Client: A phenylalanine stands out on one helix of this site, among leucines, isoleucines and a few charged residues. The target is a carrier domain-containing protein from Alteromonas, possibly just one domain of it.

Target sequence: MSLSHITQFIVEYIEENTSEAAPSIDATTEFATSGILDSFAILNLIITLESEFEIKFSIDELSDESIRTVGPLAKLVHAKRGDS

Starting minibinder, 68 residues: SLSPEERRQARIRHNQYVVRRLGELRDEAVEILRKDPAATPEIIRGVREGFNDAIDAVRQMIERLRAQ

This is the structural model for those sequences.
């Protein structure tokens, strides 16, 4: 399923780019407010998702607080990849 | 599969894309804020500086990759 693939990609990114030992990353993880990723890592995640999934985010989408959580972010990526 | 040098070059190209996209997002954010009556010059400057700091960090990463 495309959504679960996107979710797993985000989880793996966070595990590889966190400055803290974060043993439990899943769809409910709030990666910004928790401090798991700093601002640079969050912006790099966003742009990596653009490259990996061939999408482009707008500032309006990025200002939505919900996408600072793994699950909602993956749903946004999945929706933007939508097909005809 | 890619050789070590090909992987290094791919990472450089990816990070060059990151720099370009960060600049585009910065300009978009600033333009939106310039039209927002609640946005002060300090808020706009802080947003611009945050993006520029991220761009500089990625540029430094590109230079480290080139030096390998």
């Amino acid at each position: 399923m495309s959504l679960s693939h996107i979710t797993q990609f985000i989880v793996e990114y966070i595990e590889e780019n966190t400055s803290e030992a974060a043993p439990s990353i899943d769809a409910t993880t709030e990666f910004a407010t928790s401090g798991i990723l700093d601002s640079f890592a969050i912006l790099n995640l966003i742009i990596t998702l653009e490259s990996e999934f061939e999408i482009k985010f707008s500032i309006d989408e990025l200002s939505d607080e919900s996408i600072r959580t793994v699950g909602p972010l993956a749903k946004l990526v999945h929706a933007k990849r939508g097909d005809s | 599969s890619l050789s070590p040098e090909e992987r290094r070059q791919a990472r450089i190209r990816h990070n060059q894309y990151v720099v370009r996209r960060l600049g585009e997002l910065r300009d978009e954010a600033v333009e939106i804020l310039r039209k927002d009556p609640a946005a002060t010059p300090e808020i706009i400057r802080g947003v611009r500086e945050g993006f520029n700091d991220a761009i500089d960090a990625v540029r430094q990463m590109i230079e480290r990759l080139r030096a390998q």

Consultant: The phenylalanine is the target's F40, which meets binder helix 2, while binder helix 1 runs across target I47, E50 and I59. All structures and outcomes here come from computational predictions assessed at the interface, not from measurements.

Client: The first step mutates the binder with I32K+A57R. I32, on helix 1, rests against target I59, and A57, on helix 2, against target F40. What happens?

Consultant: It scores above the start and becomes the incumbent, the design that subsequent mutations build on. K32 forms a salt bridge with target D60, and binder R57 stays against F40. The charge pairing probably helps, though either mutation could contribute.

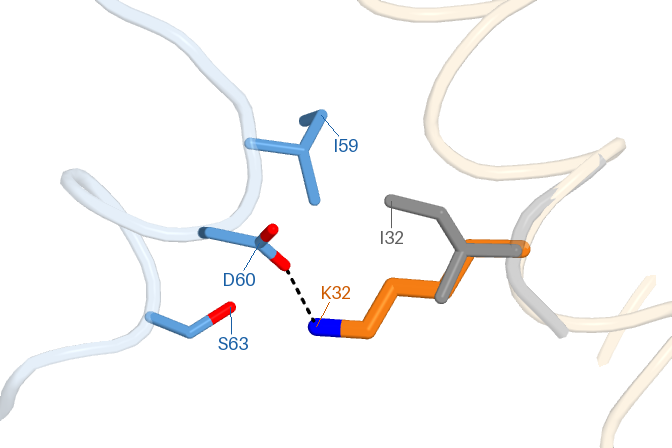
I32K near target I59, D60 and S63, with the old side chain gray, the new one orange and target residues blue. In every panel, a dashed line is a polar contact in that particular model; the description keeps to bonds found in a majority of the models.

Client: What about E28M+K32R? E28 touches target S58 and I59, hydrogen-bonding to the latter's backbone, and K32 pairs with D60.

Consultant: That scores below the incumbent. R32 keeps the salt bridge and adds a hydrogen bond to target S63, but M28 merely leans on I59. Methionine's side chain cannot replace the backbone bond, which may be part of the cost.

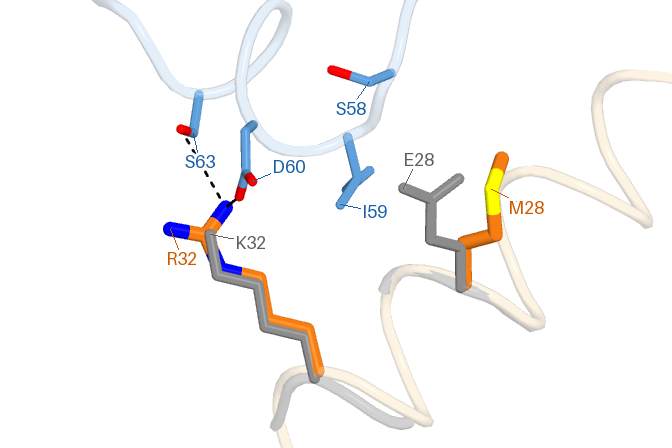
K32R and E28M beside target S58, I59, D60 and S63.

Client: And L25F+A54F? L25, on helix 1, meets target I47, I59 and L62; A54, on helix 2, meets F40.

Consultant: The pair scores above the incumbent and is carried forward. F25 keeps the leucine's partners and adds target F57, while F54 spreads over target S39, F40 and L43. The larger rings plausibly cover this greasy surface more fully, though their contributions cannot be separated.

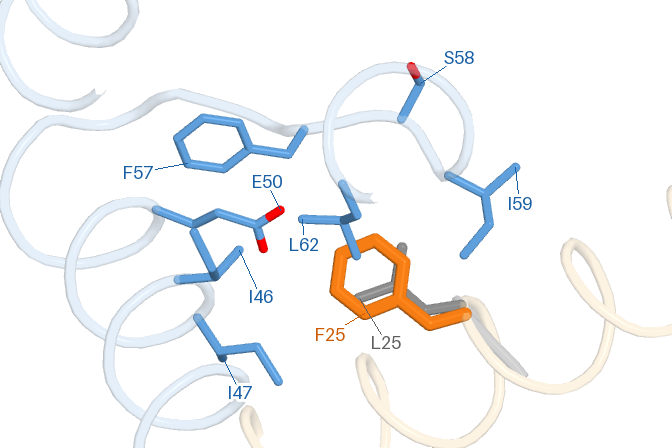
L25F among target I46, I47, F57, I59 and L62.

Client: Next is V18Y+L22M, on helix 1. Both old residues touch target I47, and L22 also touches L43.

Consultant: This one scores below the incumbent. Y18 extends to target F40 and N44, M22 keeps the leucine's partners, and binder H14 gains a hydrogen bond to N44. However, binder Y17 and F25 lose target S51 and F57, respectively. These contacts do not clearly explain the drop.

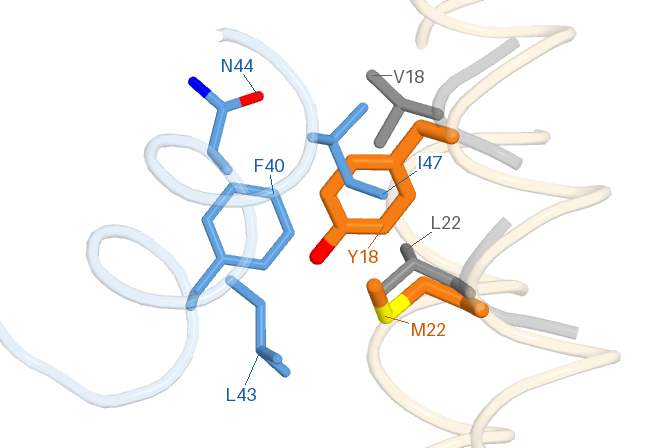
V18Y and L22M with target F40, L43, N44 and I47.

Client: How does F25W+F54Q fare? F25 sits among target I47, F57, I59 and L62, and F54 covers S39, F40 and L43.

Consultant: It scores far below the incumbent. W25 remains in the hydrophobic patch and hydrogen-bonds to the backbone of target F57, but Q54 only grazes L43. Losing the ring at 54 may leave that surface uncovered, and tryptophan may be too bulky at 25.

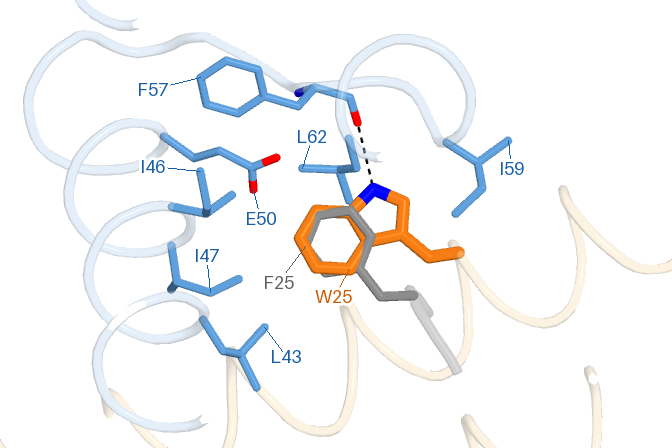
F25W amid target I46, I47, F57, I59 and L62.

Client: Take K32H+F54M. That changes the lysine paired with target D60 and the ring over S39, F40 and L43.

Consultant: The result is a score below the incumbent's. H32 just brushes target I59 and D60, and M54 holds F40 and L43 without S39. Histidine is shorter than lysine and mostly neutral, so the missing salt bridge is a likely contributor.

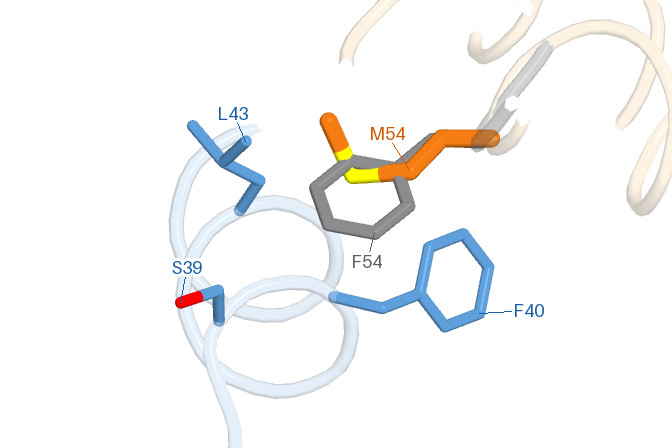
F54M against target S39, F40 and L43.

Client: What of F25M+E28D? F25 contacts target I47, F57, I59 and L62, while E28 bonds to the I59 backbone.

Consultant: It scores below the incumbent. M25 retains only I47 and L62, and D28 touches I59 without the bond. Binder E24 gains a salt bridge to target K56, and binder K32 a hydrogen bond to target S63, but these apparently cannot offset thinner packing and aspartate's shorter reach.

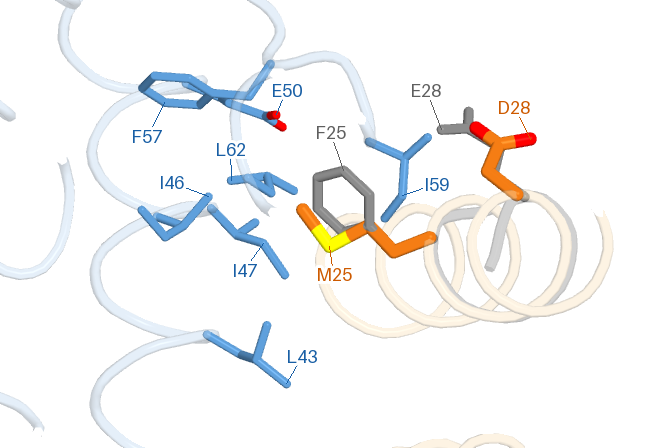
F25M and E28D near target I47, F57, I59 and L62.

Client: Now Y17F+V18N, on helix 1. Y17 lies against target I47, E50 and S51 and hydrogen-bonds to E50; V18 touches I47.

Consultant: Together they score below the incumbent. F17 keeps I47 and S51 but loses E50, while N18 stays on I47 and bonds to target N44. Putting a polar amide against a hydrophobic surface may cost more than that bond returns, though the change at 17 could also matter.

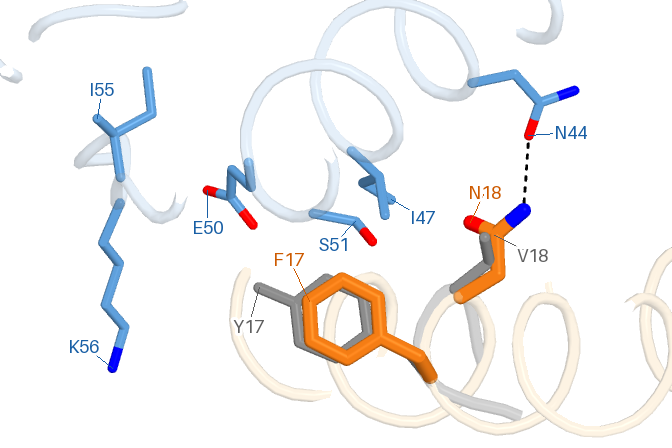
Y17F and V18N alongside target N44, I47, E50 and S51.

Client: And F25W+F54G? The existing rings cover the target's patches around I59 and F40, respectively.

Consultant: This variant scores far below the incumbent. W25 packs broadly and bonds to the backbone of target F57, but G54 makes no lasting contact, and binder H14, Y17 and L22 each lose some packing. Glycine removes the side chain and tends to destabilize helices, so it is a suspect alongside tryptophan's bulk.

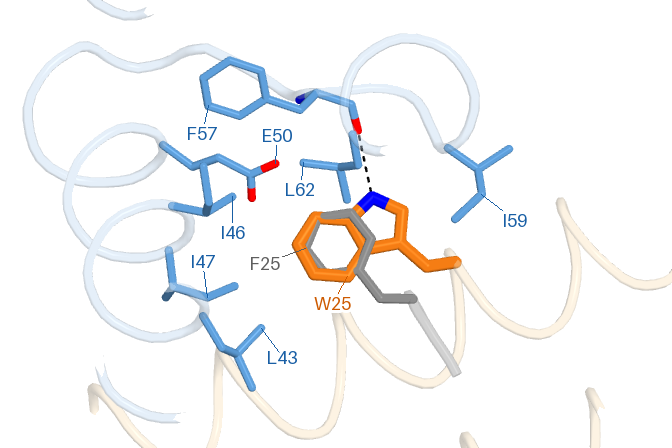
F25W surrounded by target L43, I46, I47, F57, I59 and L62.

Client: What happens with Y17L+F51H? Y17 meets target I47, E50 and S51, and F51, on binder helix 2, rests on target L43.

Consultant: The score falls far below the incumbent's. L17 only skims I47 and S51, and H51 has no stable hold on the target. Binder F25 also loses target F57 and I59, and binder E28 its backbone bond. The two original rings may therefore help seat the wider interface.

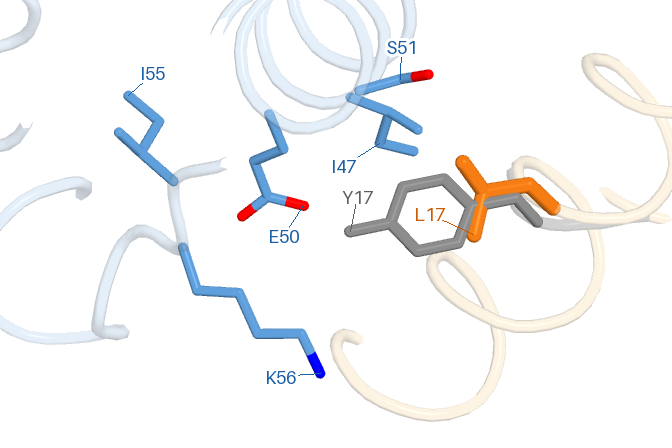
Y17L facing target I47, E50 and S51.

Client: Consider V18F+E28Q. V18 touches only target I47, and E28 lies against I59, bonding to its backbone.

Consultant: It scores above the incumbent and replaces it. F18 spans target F40, L43, N44 and I47, Q28 preserves the backbone bond, and binder H14 bonds to N44, although binder Y17, L22 and F25 shed some packing. Wider hydrophobic coverage is a plausible reason. The earlier tyrosine at 18 did not reach L43, but it came with a different partner mutation, so the comparison is imperfect.

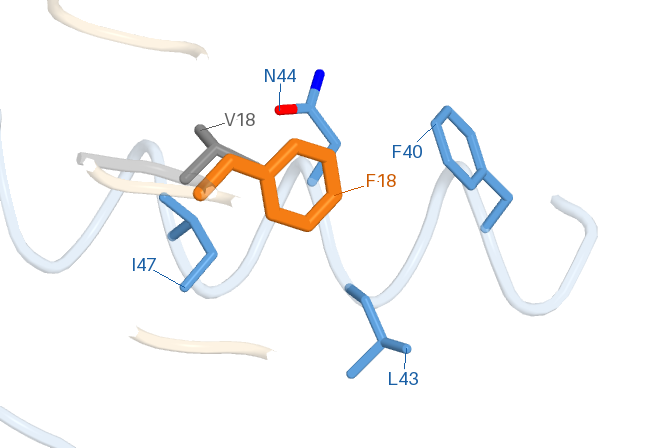
V18F with target F40, L43, N44 and I47.

Client: How about Y17R+F18V? Y17 now touches target I47 and bonds to E50, while F18 spans F40, L43, N44 and I47.

Consultant: That pair scores below the incumbent. R17 touches just target S51, forming no salt bridge with E50. V18 reaches only I47, which binder L22 also regains. Giving up aromatic packing at both positions probably accounts for the decline.

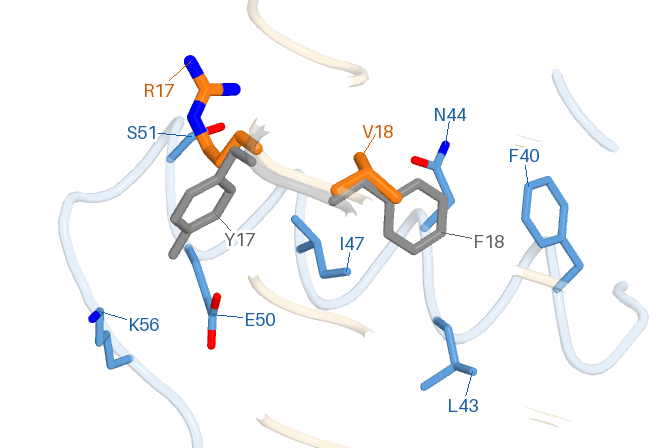
F18V and Y17R near target F40, L43, I47, E50 and S51.

Client: Then R21F+F51L. R21, on helix 1, touches target I47 and the like-charged K56, forms a salt bridge with E50 and bonds to the F57 backbone. Binder F51 now only grazes target L43.

Consultant: It scores far below the incumbent, and the prediction cannot place the binder reliably, so there are no new contacts to interpret. Phenylalanine offers neither arginine's charge nor its hydrogen bonds, suggesting a lost anchor, though F51L may contribute.

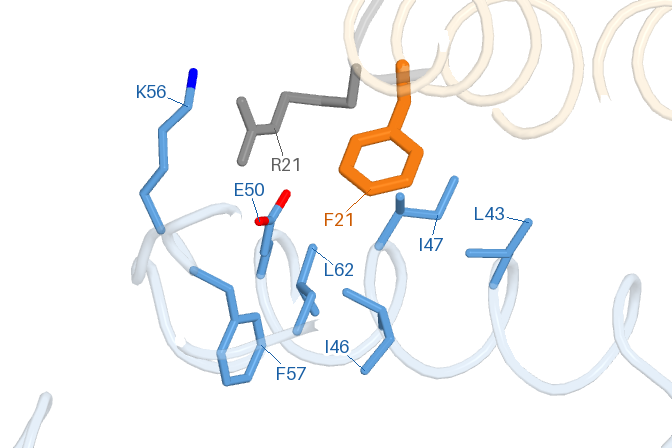
R21F beside target I47, E50, K56 and F57.

Client: What does Y17D+F25W do? Y17 meets target I47 and E50, and F25 now sits on I46, I59 and L62.

Consultant: It puts the score far below the incumbent's. The binder shifts: D17 pairs with target K56, W25 keeps only I59 and L62, and binder F18 leaves target F40 and picks up I46. An acid near E50, a larger ring at 25, or both may push the helix out of position.

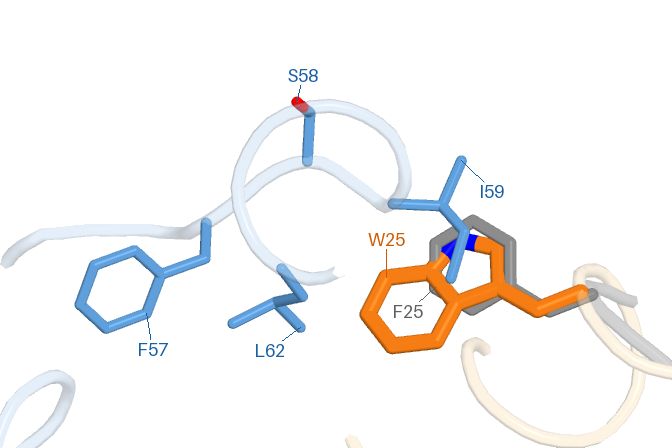
F25W near target F57, S58, I59 and L62, with the old binder overlaid on the new pose.

Client: And F18D+F54W? Both phenylalanines touch target F40 and L43, with F18 also on N44 and I47, and F54 on S39.

Consultant: This step scores far below the incumbent. W54 keeps the same partners, but D18 retains only I47, and binder H14 loses target N44 and T48. A charge on a hydrophobic patch is the likelier problem, although the tryptophan is not tested alone.

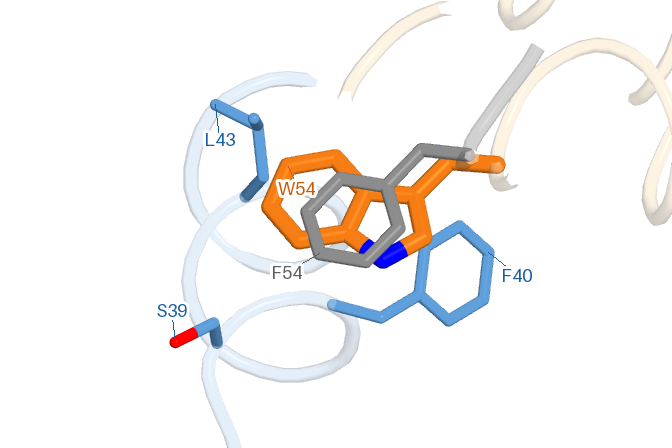
F54W over target S39, F40 and L43.

Client: Next comes F18M+Q28I. F18 covers target F40, L43, N44 and I47, and Q28 bonds to the I59 backbone.

Consultant: The design scores far below the incumbent. M18 keeps all but L43, I28 touches I59 without a hydrogen bond, and binder A29 loses I59. Those changes look modest for so large a drop; methionine's flexibility and isoleucine's branching close to the helix backbone may add to the cost.

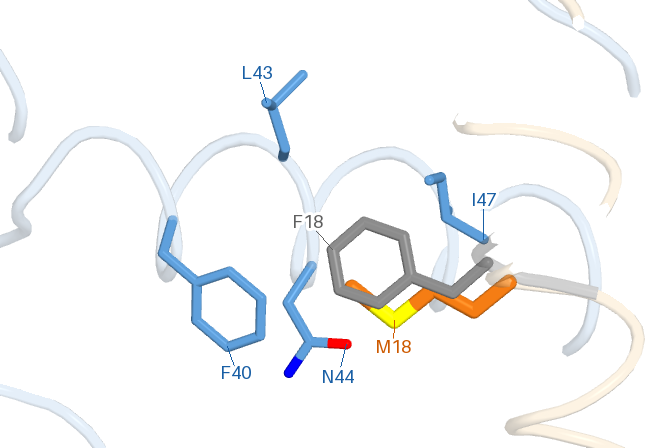
F18M among target F40, L43, N44 and I47.

Client: What about Y17F+F54H? Y17 touches target I47 and bonds to E50, while F54 covers S39, F40 and L43.

Consultant: It scores about level with the incumbent, which stays. F17 lies against target I47, E50 and S51, and H54 bonds to S39 while touching F40. Binder Q28 loses its backbone bond. Keeping rings at both positions may matter more than any one hydrogen bond, though gains and losses could be cancelling.

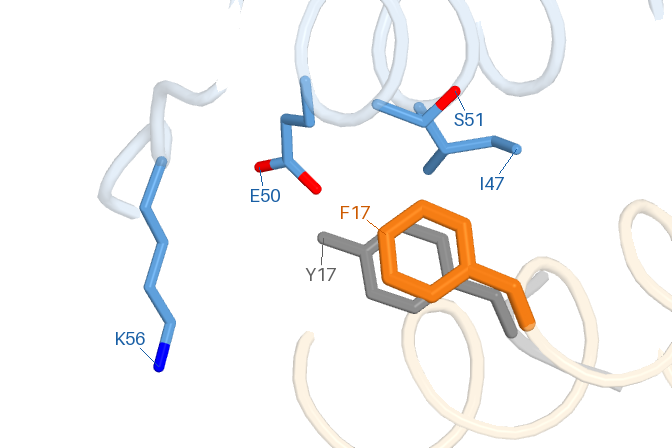
Y17F next to target I47, E50, S51 and K56.

Client: And Y17N+R21I? Both old residues engage target I47 and E50, and R21 also reaches K56 and the F57 backbone.

Consultant: That scores far below the incumbent, with no trustworthy placement of the binder. Both steps that remove R21 end this way, which supports an anchoring role, although each also removes an aromatic residue.

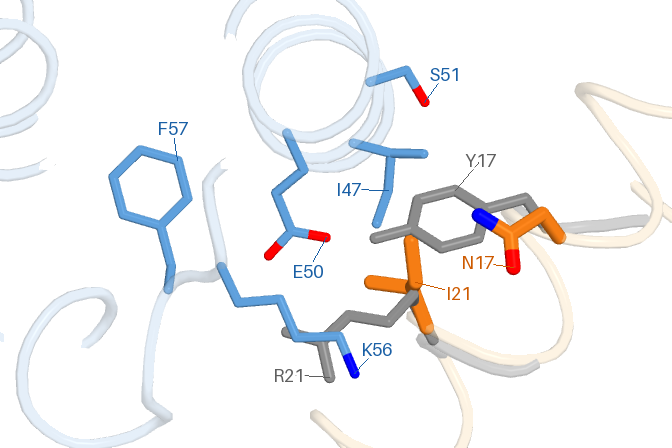
R21I and Y17N near target I47, E50, K56 and F57, with the variant overlaid on the earlier design's pose.

Client: Which design comes out best overall?

Consultant: The one carrying V18F+L25F+E28Q+I32K+A54F+A57R. It scores far above the start, and its interface is predicted with confidence.

Final sequence: SLSPEERRQARIRHNQYFVRRLGEFRDQAVEKLRKDPAATPEIIRGVREGFNDFIDRVRQMIERLRAQ

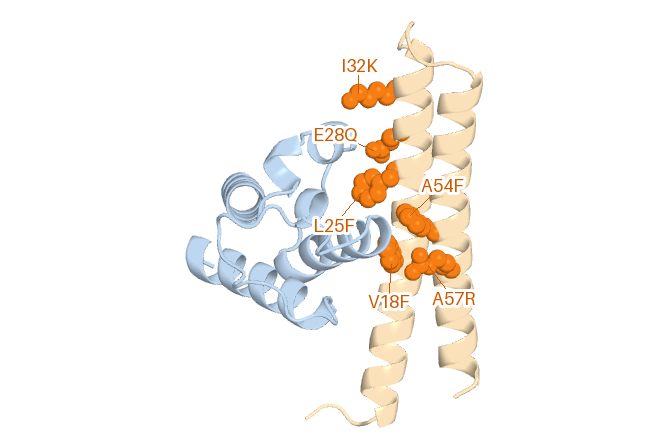
The whole final complex, with the target pale blue, the binder pale orange and side chains that differ from the start as orange spheres.

Client: So what does this target want from a binder?

Consultant: The predictions favor aromatic packing with well-placed polar partners, bearing in mind that every mutation comes paired with another. On binder helix 1, phenylalanine suits position 18, over target F40, L43 and I47, and position 25, over target I46, I59 and L62. On helix 2, a ring at 54 covers target F40, supported by binder R57, V58 and M61. Binder position 17 also favors a ring, with the hydroxyl apparently optional.

Among polar residues, they favor binder R21 for target E50 and the F57 backbone, binder K32 for target D60, and glutamine or glutamate at 28, long enough to reach the target's I59 backbone.

They disfavor designs that replace R21, put acids at 17 or 18, use tryptophan at 25 or give up the ring at 54. An extra hydrogen bond or salt bridge is not expected to rescue binding when much of the hydrophobic packing is lost.